# Side-chain substitutions in a minibinder against 3-dehydroquinate dehydratase

The target was 3-dehydroquinate dehydratase from Bacillota.

Target sequence: MKKIIVINGPNINILGKRELEIYGNLSYNDLVNELKSYAKDKGANLDEFQSNSEGAIIDKLQELIDGGYDAVIINPAAYSHYSYAIYDALKAIKIKKVEVHLTNILARDEFRKNSVTAAACDGVISGFGFDSYKLAIDYLLREE

Starting binder sequence: RPLFRLRLRVRASMIPDDPRRAAMIIFKNRRGRWVAIILRMYKDPRTGRRYVTFTLINADGTRRTERYRVRRPSATFVLGIDERGRPQVRRA

Predicted starting complex, target first:
């Protein structure tokens, strides 16, 4: 059974408390429960971690060096725009990595200017709201 | 030989005109080069018909756009990368 970890960056944990017009009615706990159910239906276990702290995200990513997961889905939120430290942490882990965003981060050739962390990942999915995470799960569980 | 096939359901309820409805899927193909599929969803104000467009961007930067009508409740699309490493879309 494949194990996936979702790492969410700053402010993702307040989805159900603000910005409902942008992100819909789902609370953060609703998101986490829905993603766990979605992964389980596809034969995978999914864990979740969230922090507003760049350092805590880096520490969590470093834990993945020692194994325990088959893939990571990361929404670095605002840190995607400037955190070369998270970029370096992502580069240090060998499992498959997909960066996600709820809203569009400017597609085409400009995505690299808007996300420094994306270059450390195997793919980027943005702009599908919560479906961005589900599409990432589909990608990670695909037959190779 | 495709790297992956991804089934994407586009629900008609996703489609009023909103900048967030522009979405992208960007992945490395088998040759390690980035390719992209950019989605835009809109409702034609004259007819009320709902559409999704897929802009498929090859590794060399060349691109094409395909438009599909989305009828209620949804339309399902298969996204992938073909044997030459180019992004593809088709209605399922």
């Amino acid at each position: 059974m494949k194990k996936i970890i979702v790492i969410n960056g700053p402010n993702i944990n307040i989805l159900g408390k603000r910005e409902l017009e942008i992100y819909g009615n789902l609370s953060y706990n609703d998101l986490v429960n829905e993603l766990k159910s979605y992964a389980k239906d596809k034969g995978a276990n999914l864990d979740e971690f969230q922090s507003n702290s760049e350092g805590a995200i880096i520490d969590k990513l470093q834990e993945l060096i020692d194994g325990g997961y088959d893939a990571v889905i990361i929404n670095p939120a605002a840190y995607s725009h400037y955190s070369y430290a998270i970029y370096d942490a992502l580069k240090a882990i060998k499992i498959k990595k997909v960066e996600v965003h709820l809203t569009n981060i400017l597609a085409r050739d400009e995505f690299r200017k808007n996300s420094v962390t994306a270059a450390a990942c195997d793919g980027v999915i943005s702009g599908f709201g919560f479906d961005s995470y589900k599409l990432a799960i589909d990608y990670l569980l695909r037959e190779e | 030989r495709p790297l992956f096939r991804l089934r994407l359901r586009v629900r008609a309820s996703m489609i009023p005109d909103d900048p967030r409805r522009a979405a992208m899927i960007i992945f490395k193909n088998r040759r390690g080069r980035w390719v992209a599929i950019i989605l835009r969803m809109y409702k034609d104000p004259r007819t009320g018909r709902r559409y999704v467009t897929f802009t498929l961007i090859n590794a060399d930067g060349t691109r094409r756009t395909e438009r599909y009508r989305v009828r209620r409740p949804s339309a399902t699309f298969v996204l992938g990368i073909d044997e030459r490493g180019r992004p593809q879309v088709r209605r399922a």

All structures and binding outcomes described here were predicted by a computational model, and none was measured.

## Strands 5, 2 and 3 of the binder

The first step made the substitution R63M in binder strand 5, and the modelled interface deteriorated. Neither arginine nor methionine held a steady contact with the target, so local contacts did not explain the result, although binder F27 lost its packing against target G123 and I125. The starting design remained the incumbent, the best design so far.

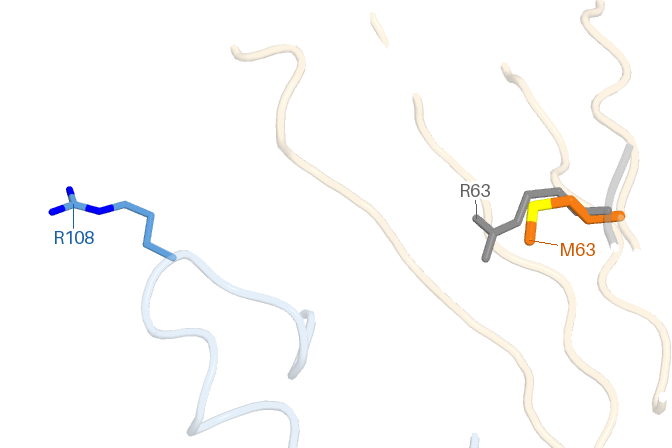
R63M beside target R108, with the old side chain in gray, the new one in orange and the target in blue. Dashes in these pictures mark polar contacts in a single prediction; the text counts only contacts that most of the models share.

Step 2 introduced I26M in strand 2. The modelled interface improved greatly, and this variant became the incumbent. Both residues packed against target F111 and formed a backbone hydrogen bond with target V124, but binder M24 and W34 now also rested against V124. The flexible, unbranched methionine may have let its neighbours settle more closely onto the target strand.

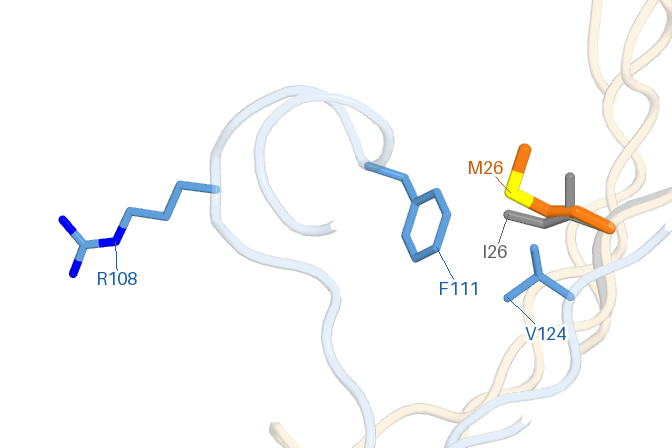
I26M with target R108, F111 and V124.

With W34V in strand 3, step 3 made the modelled interface deteriorate sharply and was discarded. Tryptophan had covered target D122, G123 and V124, whereas valine made no lasting contact. The small side chain probably could not reach this stretch of the target.

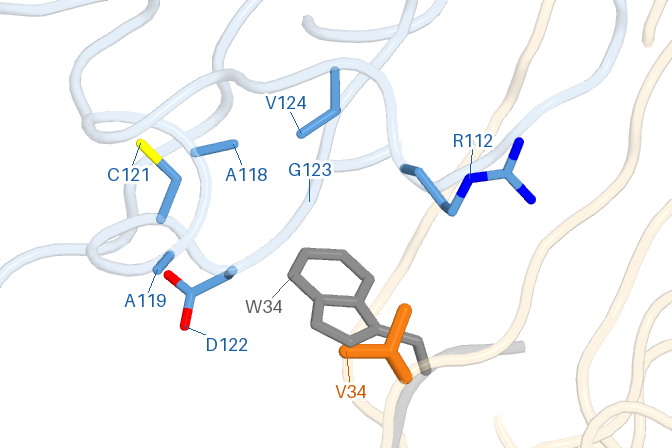
W34V with target R112, A118, A119 and C121 through V124.

## The binder's N-terminal segment and the ends of strand 2

Step 4 combined P2R in the N-terminal loop with L6V in strand 1. The modelled interface deteriorated, and neither was kept. Proline had leaned on target E144, which arginine only grazed. Leucine had reached target D138 and Y139, while the shorter valine retained only D138. Either loss could have contributed.

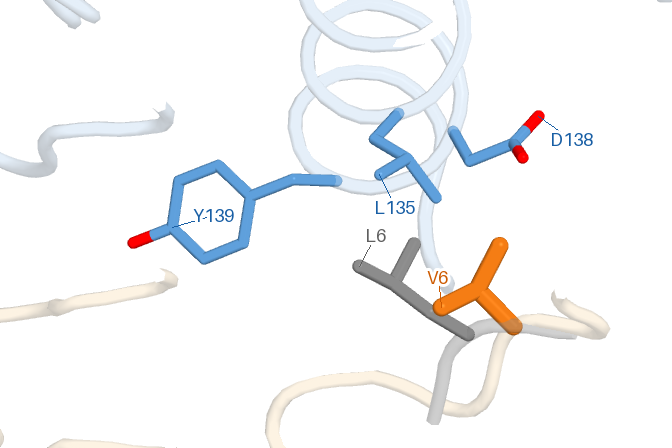
L6V with target L135, D138 and Y139.

P2A and the strand 2 substitution A23G, paired in step 5, left the modelled interface essentially unchanged, so the incumbent stayed. Binder A2 gave up the contact with target E144. Binder A23 had packed against target G127 and F128, whereas glycine only brushed these and nearby N104 and S126. Neither original side chain appeared essential.

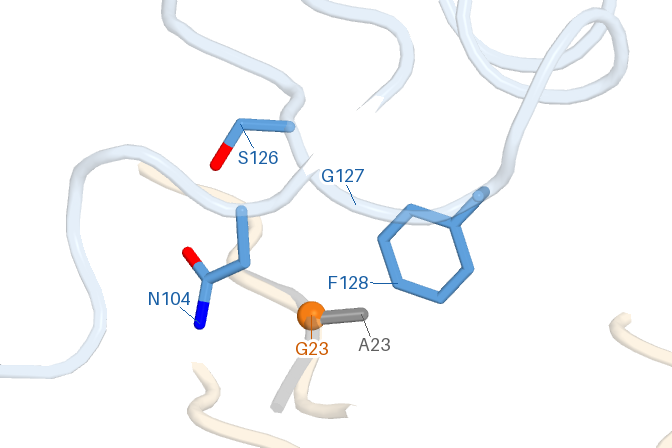
A23G with target N104, S126, G127 and F128.

Step 6 changed both ends of strand 2 through A23M and K28I, and the modelled interface deteriorated greatly. Methionine lay against target N104 instead of G127 and F128. Lysine had hydrogen-bonded to the backbone of target A119 and paired its own backbone with target D122; isoleucine lost both bonds and scarcely met D122. Binder M24 also lost target V124, and binder F27 and W34 lost target G123. The strand pairing seemed disturbed, though by which substitution was unclear, and both were dropped.

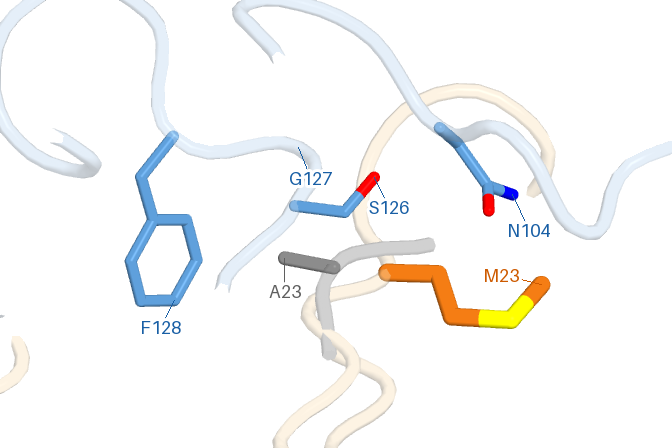
A23M with target N104, S126, G127 and F128.

## Strands 1 and 3

In step 7, L6I made no appreciable difference to the modelled interface and was not retained. Like valine earlier, isoleucine kept target D138 and lost Y139. That contact therefore seemed dispensable for position 6, and its loss alone was unlikely to explain step 4.

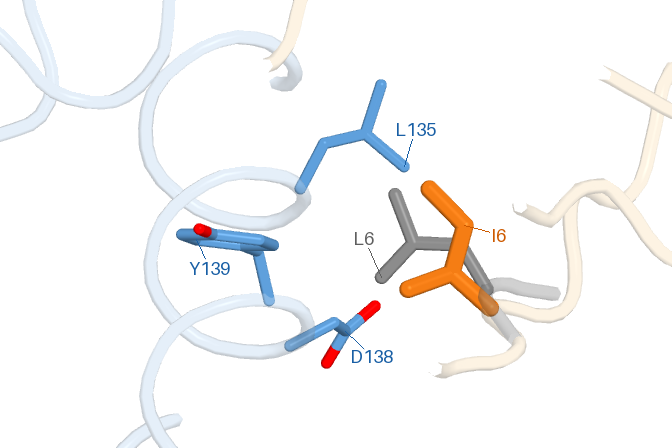
L6I with target L135, D138 and Y139.

Step 8 brought together R7L in strand 1 and W34F in strand 3. The modelled interface improved, and both joined M26 in the incumbent. Arginine had lightly touched target L135 and D138, and leucine grazed only L135. Phenylalanine exchanged the tryptophan's packing for glancing contacts with target A118, A119 and C121 through G123, while binder K28 gained a hydrogen bond to the backbone of target C121. A smaller ring may have given the lysine room, but neither substitution was tested alone.

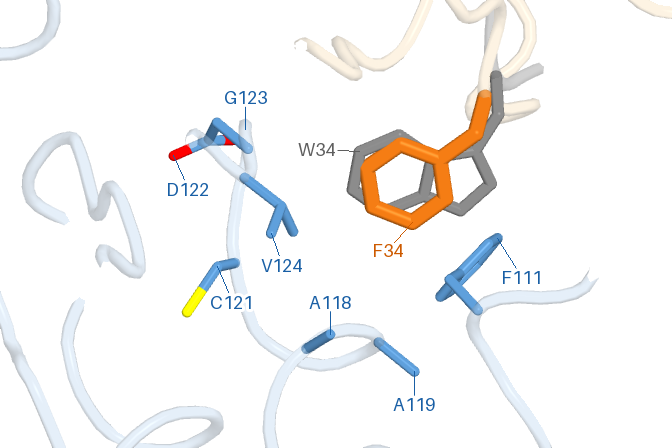
W34F with target F111, A118, A119 and C121 through V124.

## Strand 2 and the outer strands

After M26W and K28F were made together in step 9, the modelled interface deteriorated severely, and the incumbent stood. Methionine had packed against target F111 and V124, and lysine had bonded to the backbone of target A119, C121 and D122. The variant could not be placed reliably on the target, so its contacts were unknown. Two bulky rings on the pairing strand may have been too much to accommodate.

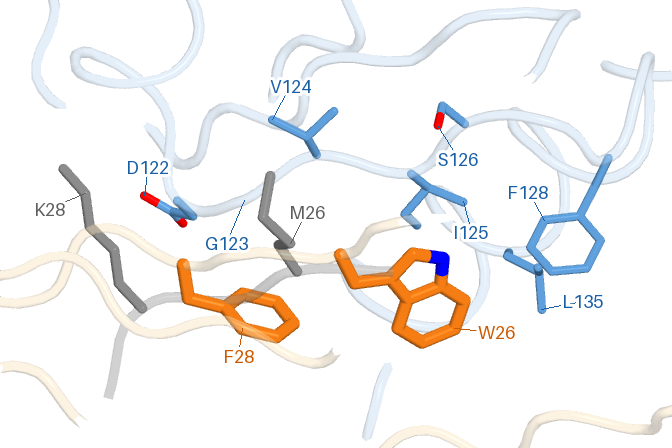
M26W and K28F with target D122 through S126, F128 and L135.

Step 10 paired I57K in strand 4 with R63N in strand 5. The modelled interface held about level, and neither was carried forward. Position 57 had no stable target contact with either residue. Asparagine removed the salt bridge that binder R63 made with target D109 in the incumbent, suggesting that this charge pair contributed little, unless I57K offset its loss.

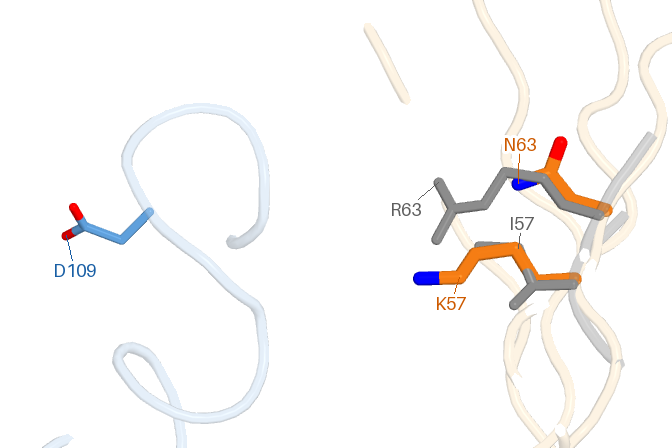
I57K and R63N with target D109.

## Strand 2 and its neighbours

Step 11 combined A22L, in the loop before strand 2, with M26W, and the modelled interface deteriorated greatly. The alanine backbone had hydrogen-bonded to target N104, but leucine only skimmed target N104 and G127. Tryptophan kept target F111 and the backbone bond to V124, yet no longer packed against V124. Binder F27 lost target G123 and I125, and binder K28 lost target C121, although binder R11 gained a salt bridge with target D131. Added bulk at either position could have displaced the strand, and the pair was rejected.

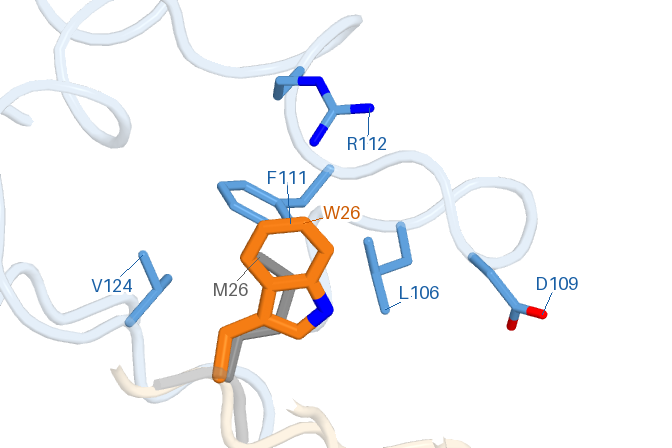
M26W with target L106, D109, F111, R112 and V124.

K28Y stood alone in step 12. The modelled interface deteriorated markedly, so lysine stayed. Tyrosine packed against target A118 and A119 and preserved the backbone pairing with D122, but the hydrogen bonds to A119 and C121 disappeared. Binder L6 also lost target Y139, and binder A22 its bond to target N104. The site seemed to favor an amino group able to donate to backbone carbonyls, consistent with the variants carrying isoleucine or phenylalanine here.

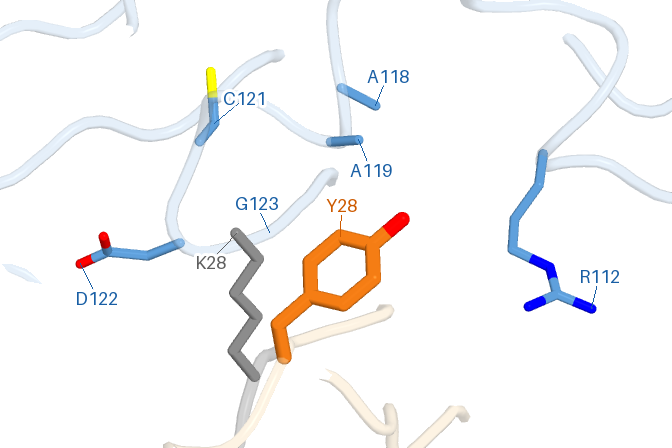
K28Y with target R112, A118, A119 and C121 through G123.

Step 13 tried I25Y in the middle of strand 2, and the modelled interface deteriorated steeply. Tyrosine retained the isoleucine's contacts with target I125 and F128 and added L135, but binder A22 lost its bond to target N104. The larger, more polar side chain may have shifted the strand on this hydrophobic patch. Isoleucine was kept.

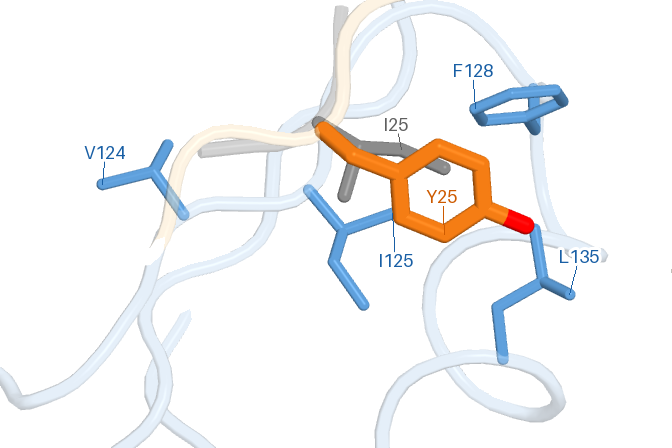
I25Y with target V124, I125, F128 and L135.

F27Y, in step 14, caused a large deterioration of the modelled interface and was set aside. Phenylalanine had nestled against target G123, I125 and Y139, of which tyrosine held only Y139. Binder L6 moved from target Y139 to L135, and the bond between binder A22 and target N104 was lost. The added hydroxyl probably lacked either space or a hydrogen-bonding partner.

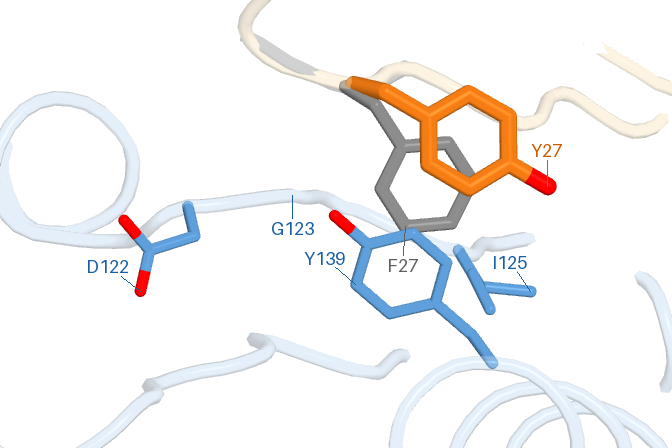
F27Y with target D122, G123, I125 and Y139.

Step 15 joined M26Q to L39I in strand 3. The modelled interface deteriorated, leaving the incumbent in place. Glutamine maintained the backbone bond to target V124 but lost the methionine's packing against F111 and V124. Isoleucine hardly reached target F128, where leucine had rested, and binder K28 lost its bond to target C121. Glutamine resembles methionine in length, so its polarity was a plausible cause, though L39I could also have been responsible.

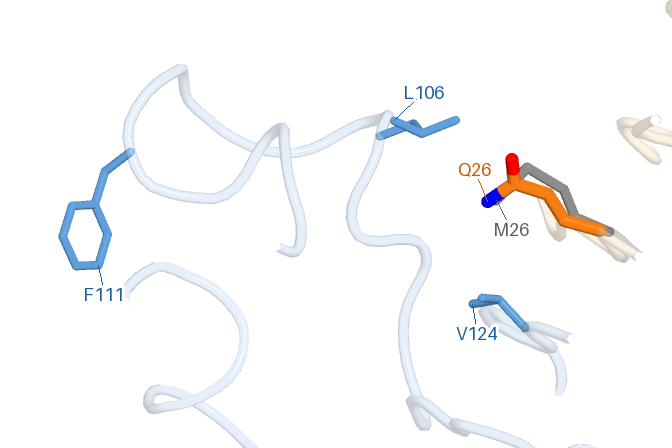
M26Q with target L106, F111 and V124.

Step 16 placed A22P in the loop leading into strand 2. The modelled interface improved greatly, and the variant became the incumbent. Proline kept the backbone hydrogen bond that alanine had made to target N104. Strand 1 rearranged its contacts: binder L7 gained target Y139 and binder L8 gained target D138, while binder F4 left target Y139 and R142 and binder L6 left D138. Binder R5 also approached the like-charged target R142. Proline restricts backbone rotation and may have held the loop in a favorable shape, but its own contacts did not explain the gain.

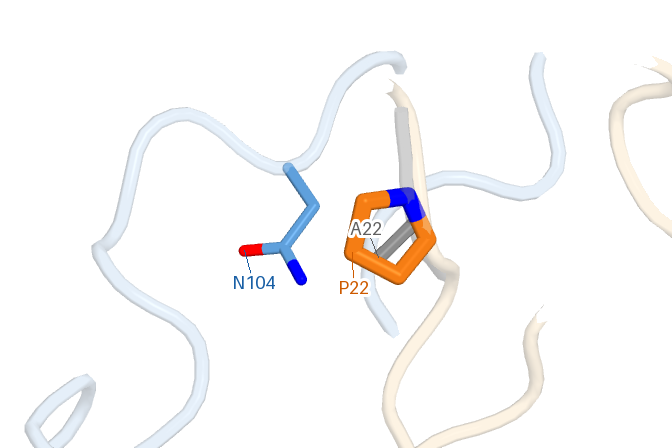
A22P with target N104.

## The interface as a whole

The best design overall came from step 16 and carried R7L, A22P, I26M and W34F. Its modelled interface was greatly improved over the start and was predicted with confidence.

Final binder sequence: RPLFRLLLRVRASMIPDDPRRPAMIMFKNRRGRFVAIILRMYKDPRTGRRYVTFTLINADGTRRTERYRVRRPSATFVLGIDERGRPQVRRA

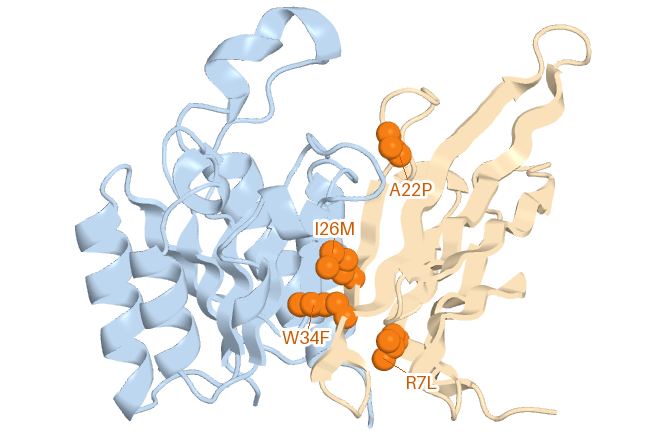
The final complex, with the target in pale blue, the binder in pale orange and side chains that differ from the start as orange spheres.

The predictions favored an interface built around binder strand 2, with positions 24, 26 and 28 pairing through their backbones with target S126, V124 and D122. Along that strand they favored a compact hydrophobic residue at 25 against target I125 and F128, flexible methionine at 26 against target F111, phenylalanine at 27 against target Y139, and lysine at 28 to bond with the target backbone. Proline was preferred at 22, and small residues were tolerated at 23.

Around this core, the predictions favored an aromatic ring at binder position 34. In the best design, binder L7 and L8 met the target helix bearing Y139, and binder L39 met target F128, though their separate contributions were not established. The changes to avoid were tyrosine at 25, 27 or 28, valine at 34 and methionine at 63. Tryptophan or glutamine at 26, leucine at 22 and methionine at 23 also appeared unfavorable, but were seen only alongside other substitutions.